# Side-chain swaps in a minibinder for a universal stress protein

The binder covered a largely nonpolar surface on a universal stress protein from Tissierellia bacterium, where a helix lies beside the target's C-terminal strand. All structures and binding effects described here came from computation, not from experiment.

Target sequence: MKKLLVPVDGSECSWKAVKTARLFAEAVPAEITVVYVIPDLSMYHAYGRDHTYEKNLYDASRYRAQGILDEAQKLFSDYDAGNVHYITKSGEPAAAIVECAKDNEMDTIVIGSRGMGRMARLLIGSVSSKVVSHAPCSVMVVR

Starting binder (65 residues): MSKEELEELYRKYEPLMTPEDKKIVRAIIDFIKLVLDGEIEVTGDALEEVKEVLEAYMKYLKKKQ

Folding the sequences together gives this model.
């Protein structure tokens, strides 16, 4: 049983990556783990000590993450629920993805070539480029 | 193998396939077509694994003839 890690960020490329992972899992028996990385918010600690501001930012981040994972779940609505899992991580996206793949012994990372708001002329975004460079396993880059 | 050759292969063996066989072989062919089109770039051995599954399915289907 292959273990696939699929980072998502709500972009069209990340949804293409989910669909690609599902297609691969239909060809080769696999489990799919969808991961959303919550950006590191630690720099806002240094800016202010306002407890309310920090809480509001954390809550908004949680709602964003849940919304993205809910959209991913819709793409698996007719899929065996025992073979797909949804998680969040915090930190710098590329590092969090690579660490997640190591910690969970993933066989393949399936990642979109670009993320949210990327210029169309860029062939590959910085997150996916770093993941390809540092991954402990195979990577599928989905355009 | 070209995308057209993959589809010809599907049509050739389709009469021998169960519904489950069709689902798996369609997934294999569609994945390979995405790689041929450049929609997916793969590092490591994931493409070889899909090719191995295709070869195993071709052997299986030939025995059904």
């Amino acid at each position: 049983m292959k273990k696939l890690l699929v980072p998502v960020d709500g972009s069209e490329c990340s949804w293409k990556a989910v669909k690609t992972a599902r297609l691969f899992a239909e060809a080769v028996p696999a489990e799919i783990t969808v991961v959303y990385v919550i950006p590191d918010l630690s720099m806002y600690h240094a800016y202010g000590r306002d407890h309310t501001y920090e809480k509001n930012l954390y809550d908004a981040s949680r709602y964003r993450a849940q919304g993205i994972l809910d959209e991913a779940q819709k793409l698996f609505s007719d899929y065996d629920a025992g073979n797909v899992h949804y998680i969040t991580k915090s930190g710098e996206p590329a590092a969090a993805i690579v660490e997640c793949a190591k910690d969970n012994e993933m066989d393949t990372i399936v990642i979109g070539s670009r993320g949210m708001g990327r210029m169309a002329r860029l062939l590959i975004g910085s997150v996916s480029s770093k993941v390809v460079s540092h991954a402990p396993c195979s990577v599928m880059v989905v355009r | 193998m070209s995308k057209e050759e993959l589809e010809e292969l599907y049509r050739k063996y389709e009469p021998l396939m169960t519904p489950e066989d069709k689902k798996i072989v369609r997934a294999i062919i569609d994945f390979i077509k995405l790689v041929l089109d450049g929609e997916i770039e793969v590092t490591g051995d994931a493409l070889e694994e899909v090719k191995e599954v295709l070869e195993a399915y071709m052997k299986y289907l030939k025995k059904k003839q």

The target's helix presented T20, L23, F24, E26 and A27, and its strand ran from S138 to V142. The binder's second helix lay against that helix, its short strand paired with the target's strand, and its third helix approached F24 and S138 of the target. Each variant was made from the best design so far and compared with it.

## The binder's helices

L34W left the design a far weaker predicted binder. The binder's L34, in the second helix, had only grazed L23 of the target, and with tryptophan there the complex could not be modelled reliably. The bulky indole may not have fitted beside the target's helix, but no contacts were available to confirm this.

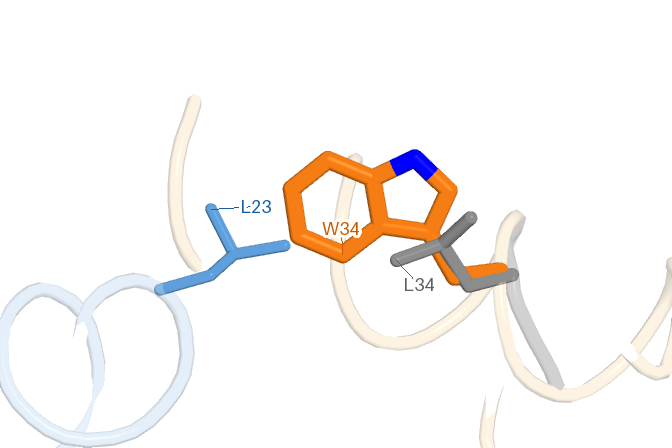
L34W beside target L23, with the variant laid onto the earlier design's pose, the old side chain in gray, the new one in orange and the target residue in blue. These views use one predicted model apiece and draw its polar contacts as dashes; the text goes by what most predictions agree on, which may be fewer bonds.

The Y60K variant was predicted to bind the target far better. Neither tyrosine nor lysine at this position in the binder's third helix kept a steady contact with the target, so the contacts did not explain the gain. An indirect effect on the binder's own fold was one possibility. Y60K was carried forward.

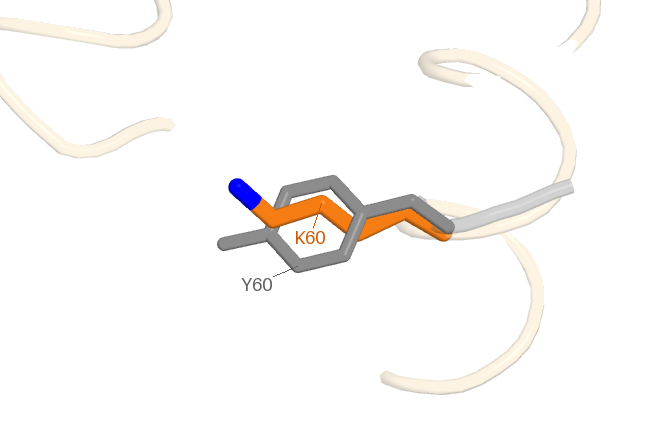
Y60K, with no target residue close enough to be drawn.

Of the best design so far and its D30N variant, the former was the better predicted binder. Aspartate and asparagine both rested against target L23 from the binder's second helix. The swap removed a negative charge while preserving shape, and the unchanged contact offered no reason for the loss.

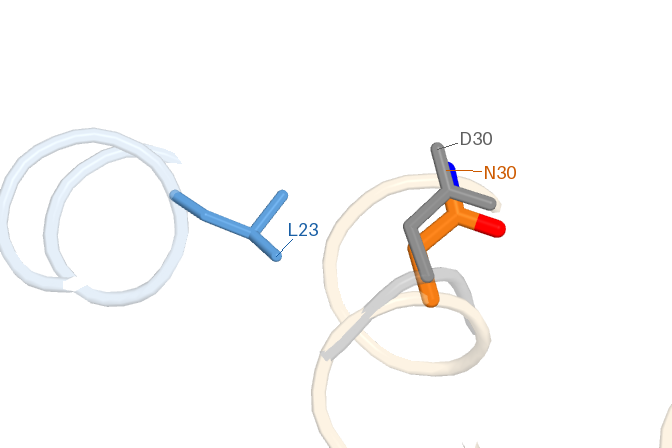
D30N beside target L23.

## The paired strands

E41Q left an about equally good binder in the prediction and was not adopted. Both residues joined the binder's strand to target V141 through a backbone hydrogen bond, which does not require a charged side chain. The binder's I40 also gained contact with target M140, without evident benefit.

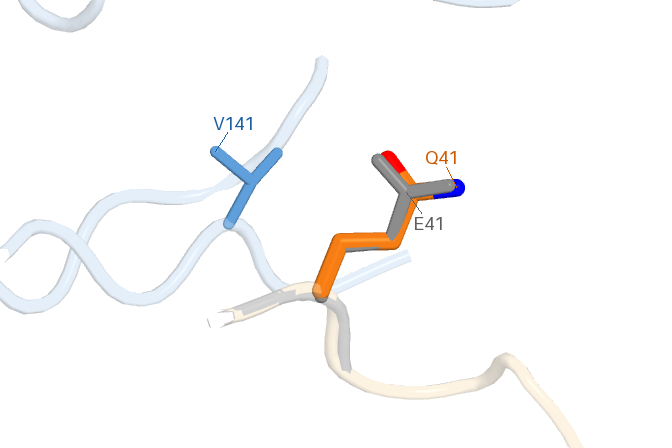
E41Q beside target V141.

## The face of the target's helix and its surroundings

The A27V variant was predicted to bind far worse. The binder's A27, in the second helix, had nestled against E26 and A27 of the target. Valine additionally reached target L23, but the binder's D30 lost its own contact with that residue. The larger side chain probably disturbed a close fit between the helices.

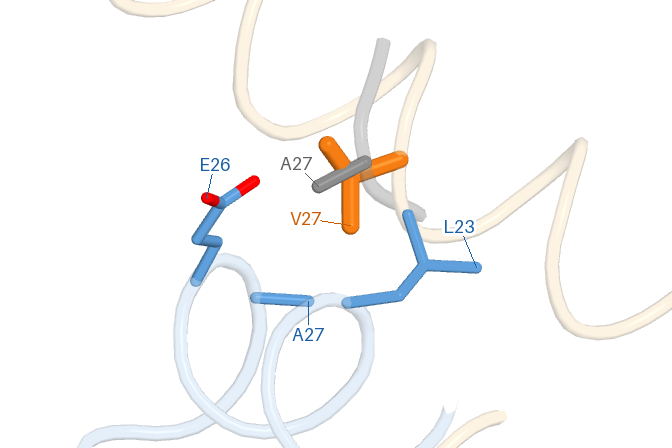
Binder swap A27V with target L23, E26 and A27.

Between the A46P variant and the best design so far, the modelling favored the variant. Near the start of the binder's third helix, alanine had touched target F24, whereas proline also lay against target S138 and M140. Proline is often tolerated in the first turn of a helix, and its ring apparently filled more of this mostly nonpolar patch. A46P was kept.

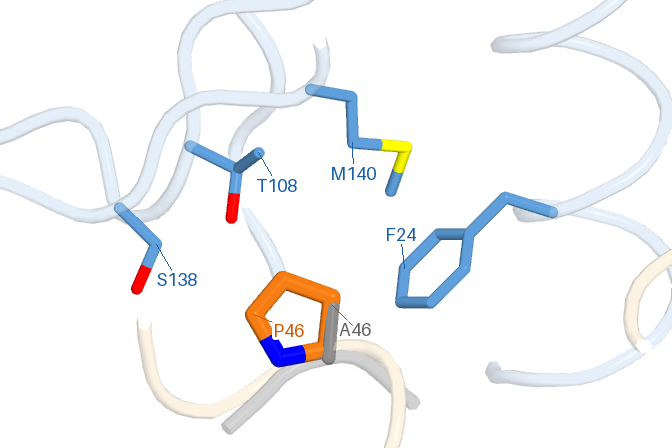
A46P with target F24, T108, S138 and M140.

E49I made the design a stronger predicted binder. Glutamate in the binder's third helix had formed a salt bridge with target K2. Isoleucine gave this up for contact with target V28, just beyond the target's helix, and the binder's D45 gained a side-chain hydrogen bond to target S138. Covering nonpolar surface may have been worth more than an ion pair competing with water, although the new hydrogen bond could also have contributed. The swap joined Y60K and A46P.

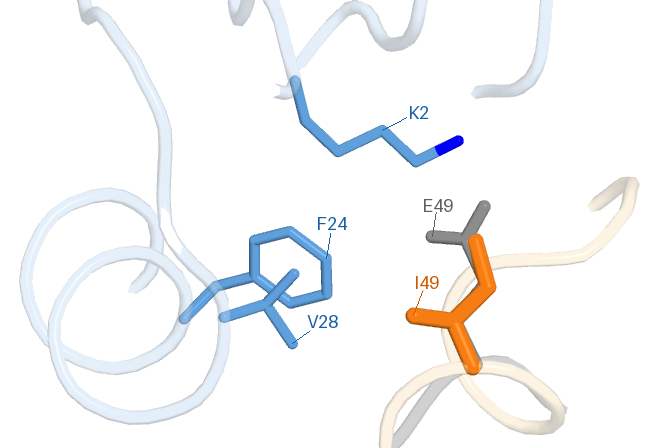
E49I with target K2, F24 and V28.

The F31E variant bound far worse in the prediction. From the binder's second helix, F31 had spanned target L23, F24 and M140, reaching both the helix and the strand. With glutamate, no dependable arrangement of the complex emerged. The likely cause was the replacement of an aromatic ring by a charge in surroundings that could not compensate for its loss of water.

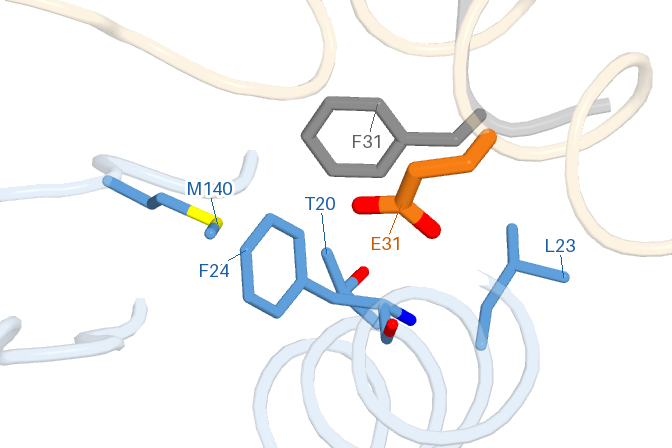
F31E with target T20, L23, F24 and M140, the variant laid onto the earlier design's pose.

Of the I24L variant and the best design so far, the variant was the weaker predicted binder. Isoleucine in the binder's second helix had brushed E26 and A27 of the target, while leucine sat more firmly against target A27 alone. Firmer contact did not account for the decline, which may have reflected how the differently branched side chain fitted within the binder.

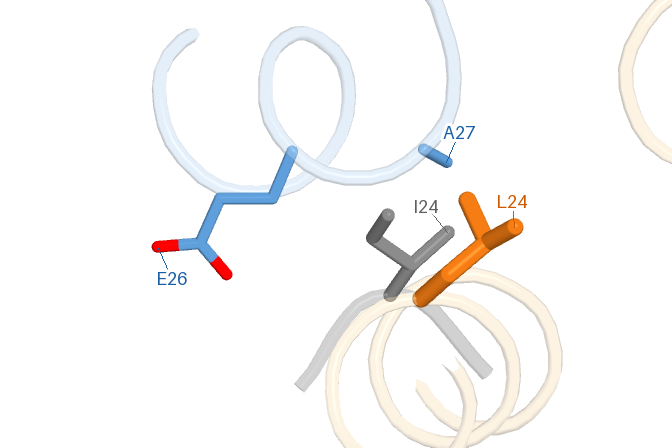
I24L beside target E26 and A27.

## Along the binder's strand

I40M left predicted binding about where it was. Isoleucine had contacted target T20 and M140, and the longer methionine kept these while extending to target V142. The binder's V42 also made contact with target M140. The site appeared to accept either nonpolar side chain, and isoleucine was retained.

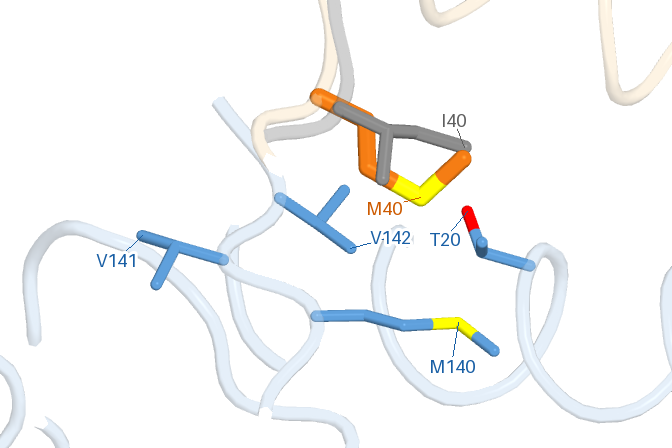
I40M with target T20, M140, V141 and V142.

The T43V variant was expected to bind about as well as the best design so far. The binder's threonine had hydrogen-bonded through its backbone to target S138, and through both backbone and hydroxyl to the backbone of target V139. Valine kept only the backbone pairing with V139. Its similar branched shape suits a strand and may have sufficed to hold the pairing, but with no gain the swap was set aside.

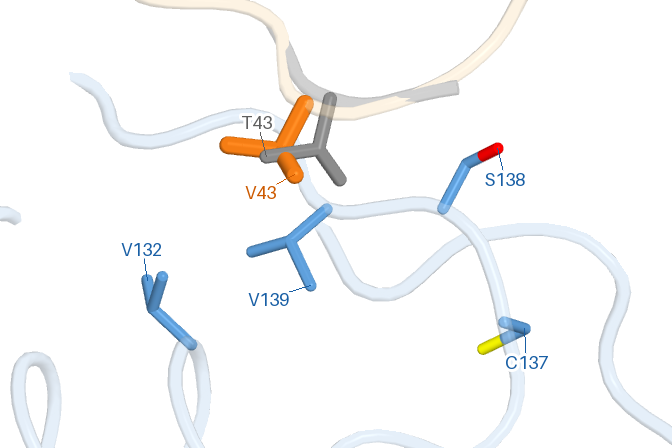
T43V with target V132, C137, S138 and V139.

Neither the E41K variant nor the best design so far emerged as the better predicted binder. In that design, the binder's E41 formed a salt bridge with target R143 as well as its backbone bond to target V141. Lysine lost the salt bridge and kept the backbone bond. Together with E41Q, this suggested that charge mattered little here, and glutamate stayed.

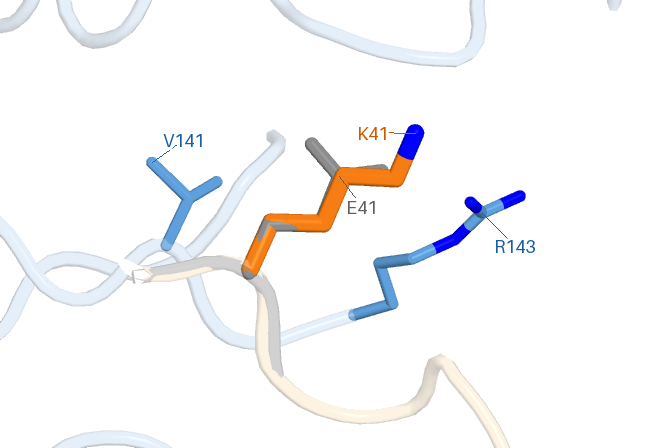
E41K with target V141 and R143.

E39K likewise left an about equally good predicted binder and was not carried forward. In the loop entering the binder's strand, both residues bonded to target R143 backbone to backbone. Reversing the charge probably had little effect because the side chain took no part in that bond.

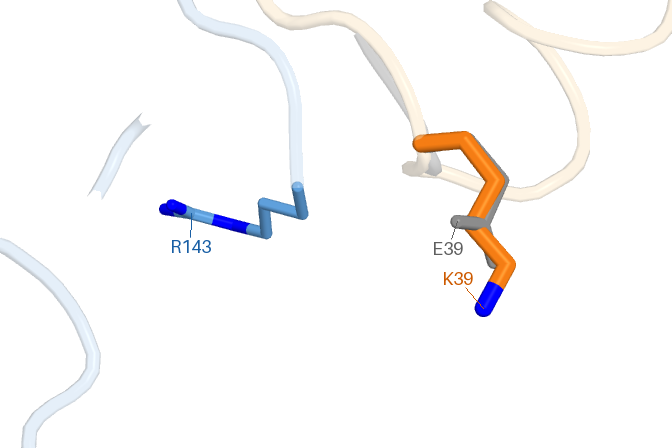
E39K beside target R143.

## Helix positions around the interface

The P46A variant was predicted to bind worse. Proline had fitted against target F24, S138 and M140, whereas the restored alanine only skimmed F24 and M140. A new contact between the binder's V42 and target M140 did not make up the difference. The reversal supported the value of the proline ring with I49 now present, and P46 remained.

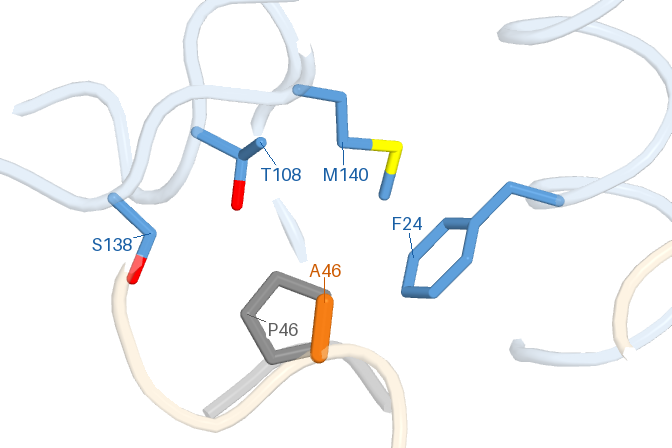
P46A with target F24, T108, S138 and M140.

Between the L34G variant and the best design so far, the prediction showed no clear preference. Glycine gave up the faint contact that the binder's leucine had made with target L23. Read alongside L34W, this implied that the position contributed little to the interface but could not take a very large side chain. Leucine was kept.

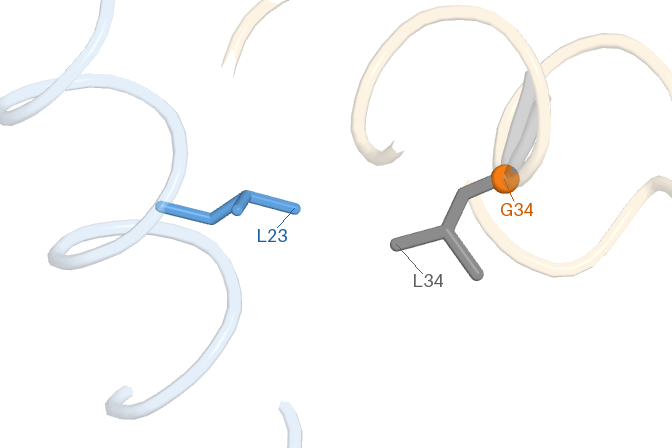
L34G beside target L23.

A27E left the design a far weaker predicted binder. The binder's alanine had touched target E26 and A27, while glutamate lay against target L23 and E26 and lost target A27. Repulsion from target E26 may have added to the penalty, but neutral valine had also fared far worse, making limited space the more likely common cause.

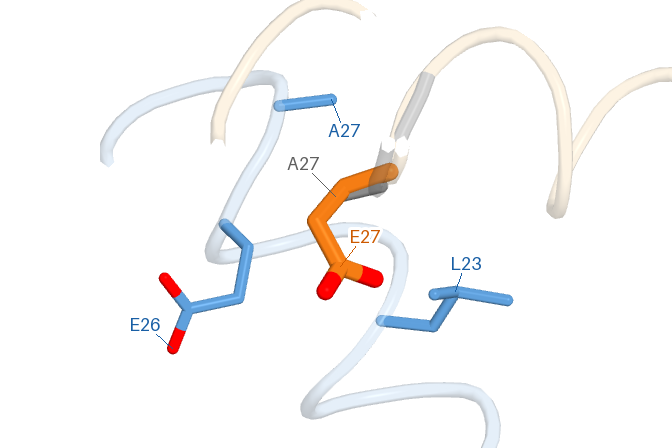
Binder swap A27E with target L23, E26 and A27.

The D45I variant was predicted to bind far worse. At the start of the binder's third helix, D45 had hydrogen-bonded to target S138 through both its backbone and its side chain. Isoleucine kept neither bond and made only glancing contact with the serine. This polar spot seemed to need a hydrogen-bonding partner, and aspartate may also have stabilized the helix's first turn.

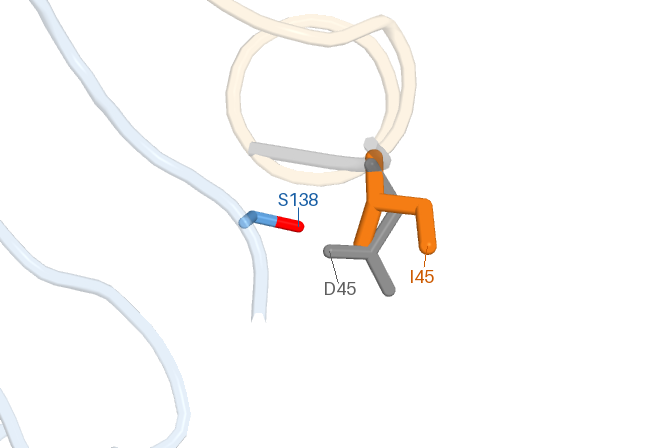
D45I beside target S138.

## The resulting design and the target's preferences

The best design overall carried Y60K, A46P and E49I. Its interface was modelled with confidence, and it was predicted to bind far better than the starting design.

Final sequence: MSKEELEELYRKYEPLMTPEDKKIVRAIIDFIKLVLDGEIEVTGDPLEIVKEVLEAYMKKLKKKQ

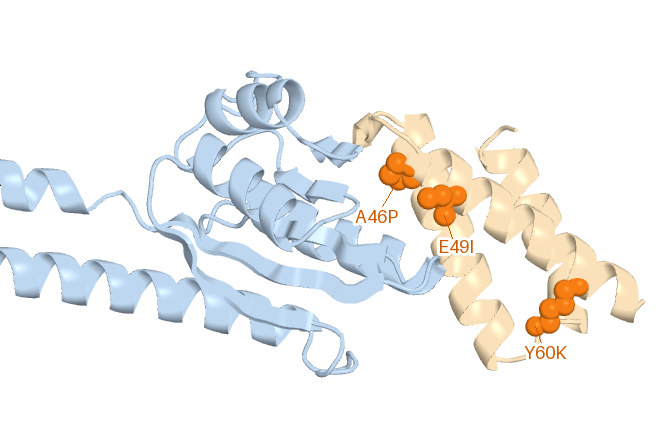
The whole final complex, with the target in pale blue, the binder in pale orange and the side chains that differ from the start as orange spheres.

The predictions favored nonpolar cover for the target's L23, F24, V28 and M140. On the binder, that meant phenylalanine at 31 bridging the target's helix and strand, proline at 46 against target F24, S138 and M140, and isoleucine at 49 against target V28. Small alanine was preferred at binder position 27, where the helices met closely, and aspartate at 45, opposite target S138. Lysine at binder position 60, aspartate at 30 and isoleucine at 24 also outperformed the alternatives tested, for reasons the contacts did not reveal.

Along the target's strand, the predictions favored keeping the backbone pairing from binder positions 39, 41 and 43. The side chains there tolerated the swaps tried, and position 40 accepted isoleucine or methionine. The changes to avoid, by the same predictions, were a larger side chain at binder position 27, a buried charge at 31, a bulky aromatic at 34 and a nonpolar replacement for the hydrogen-bonding aspartate at 45.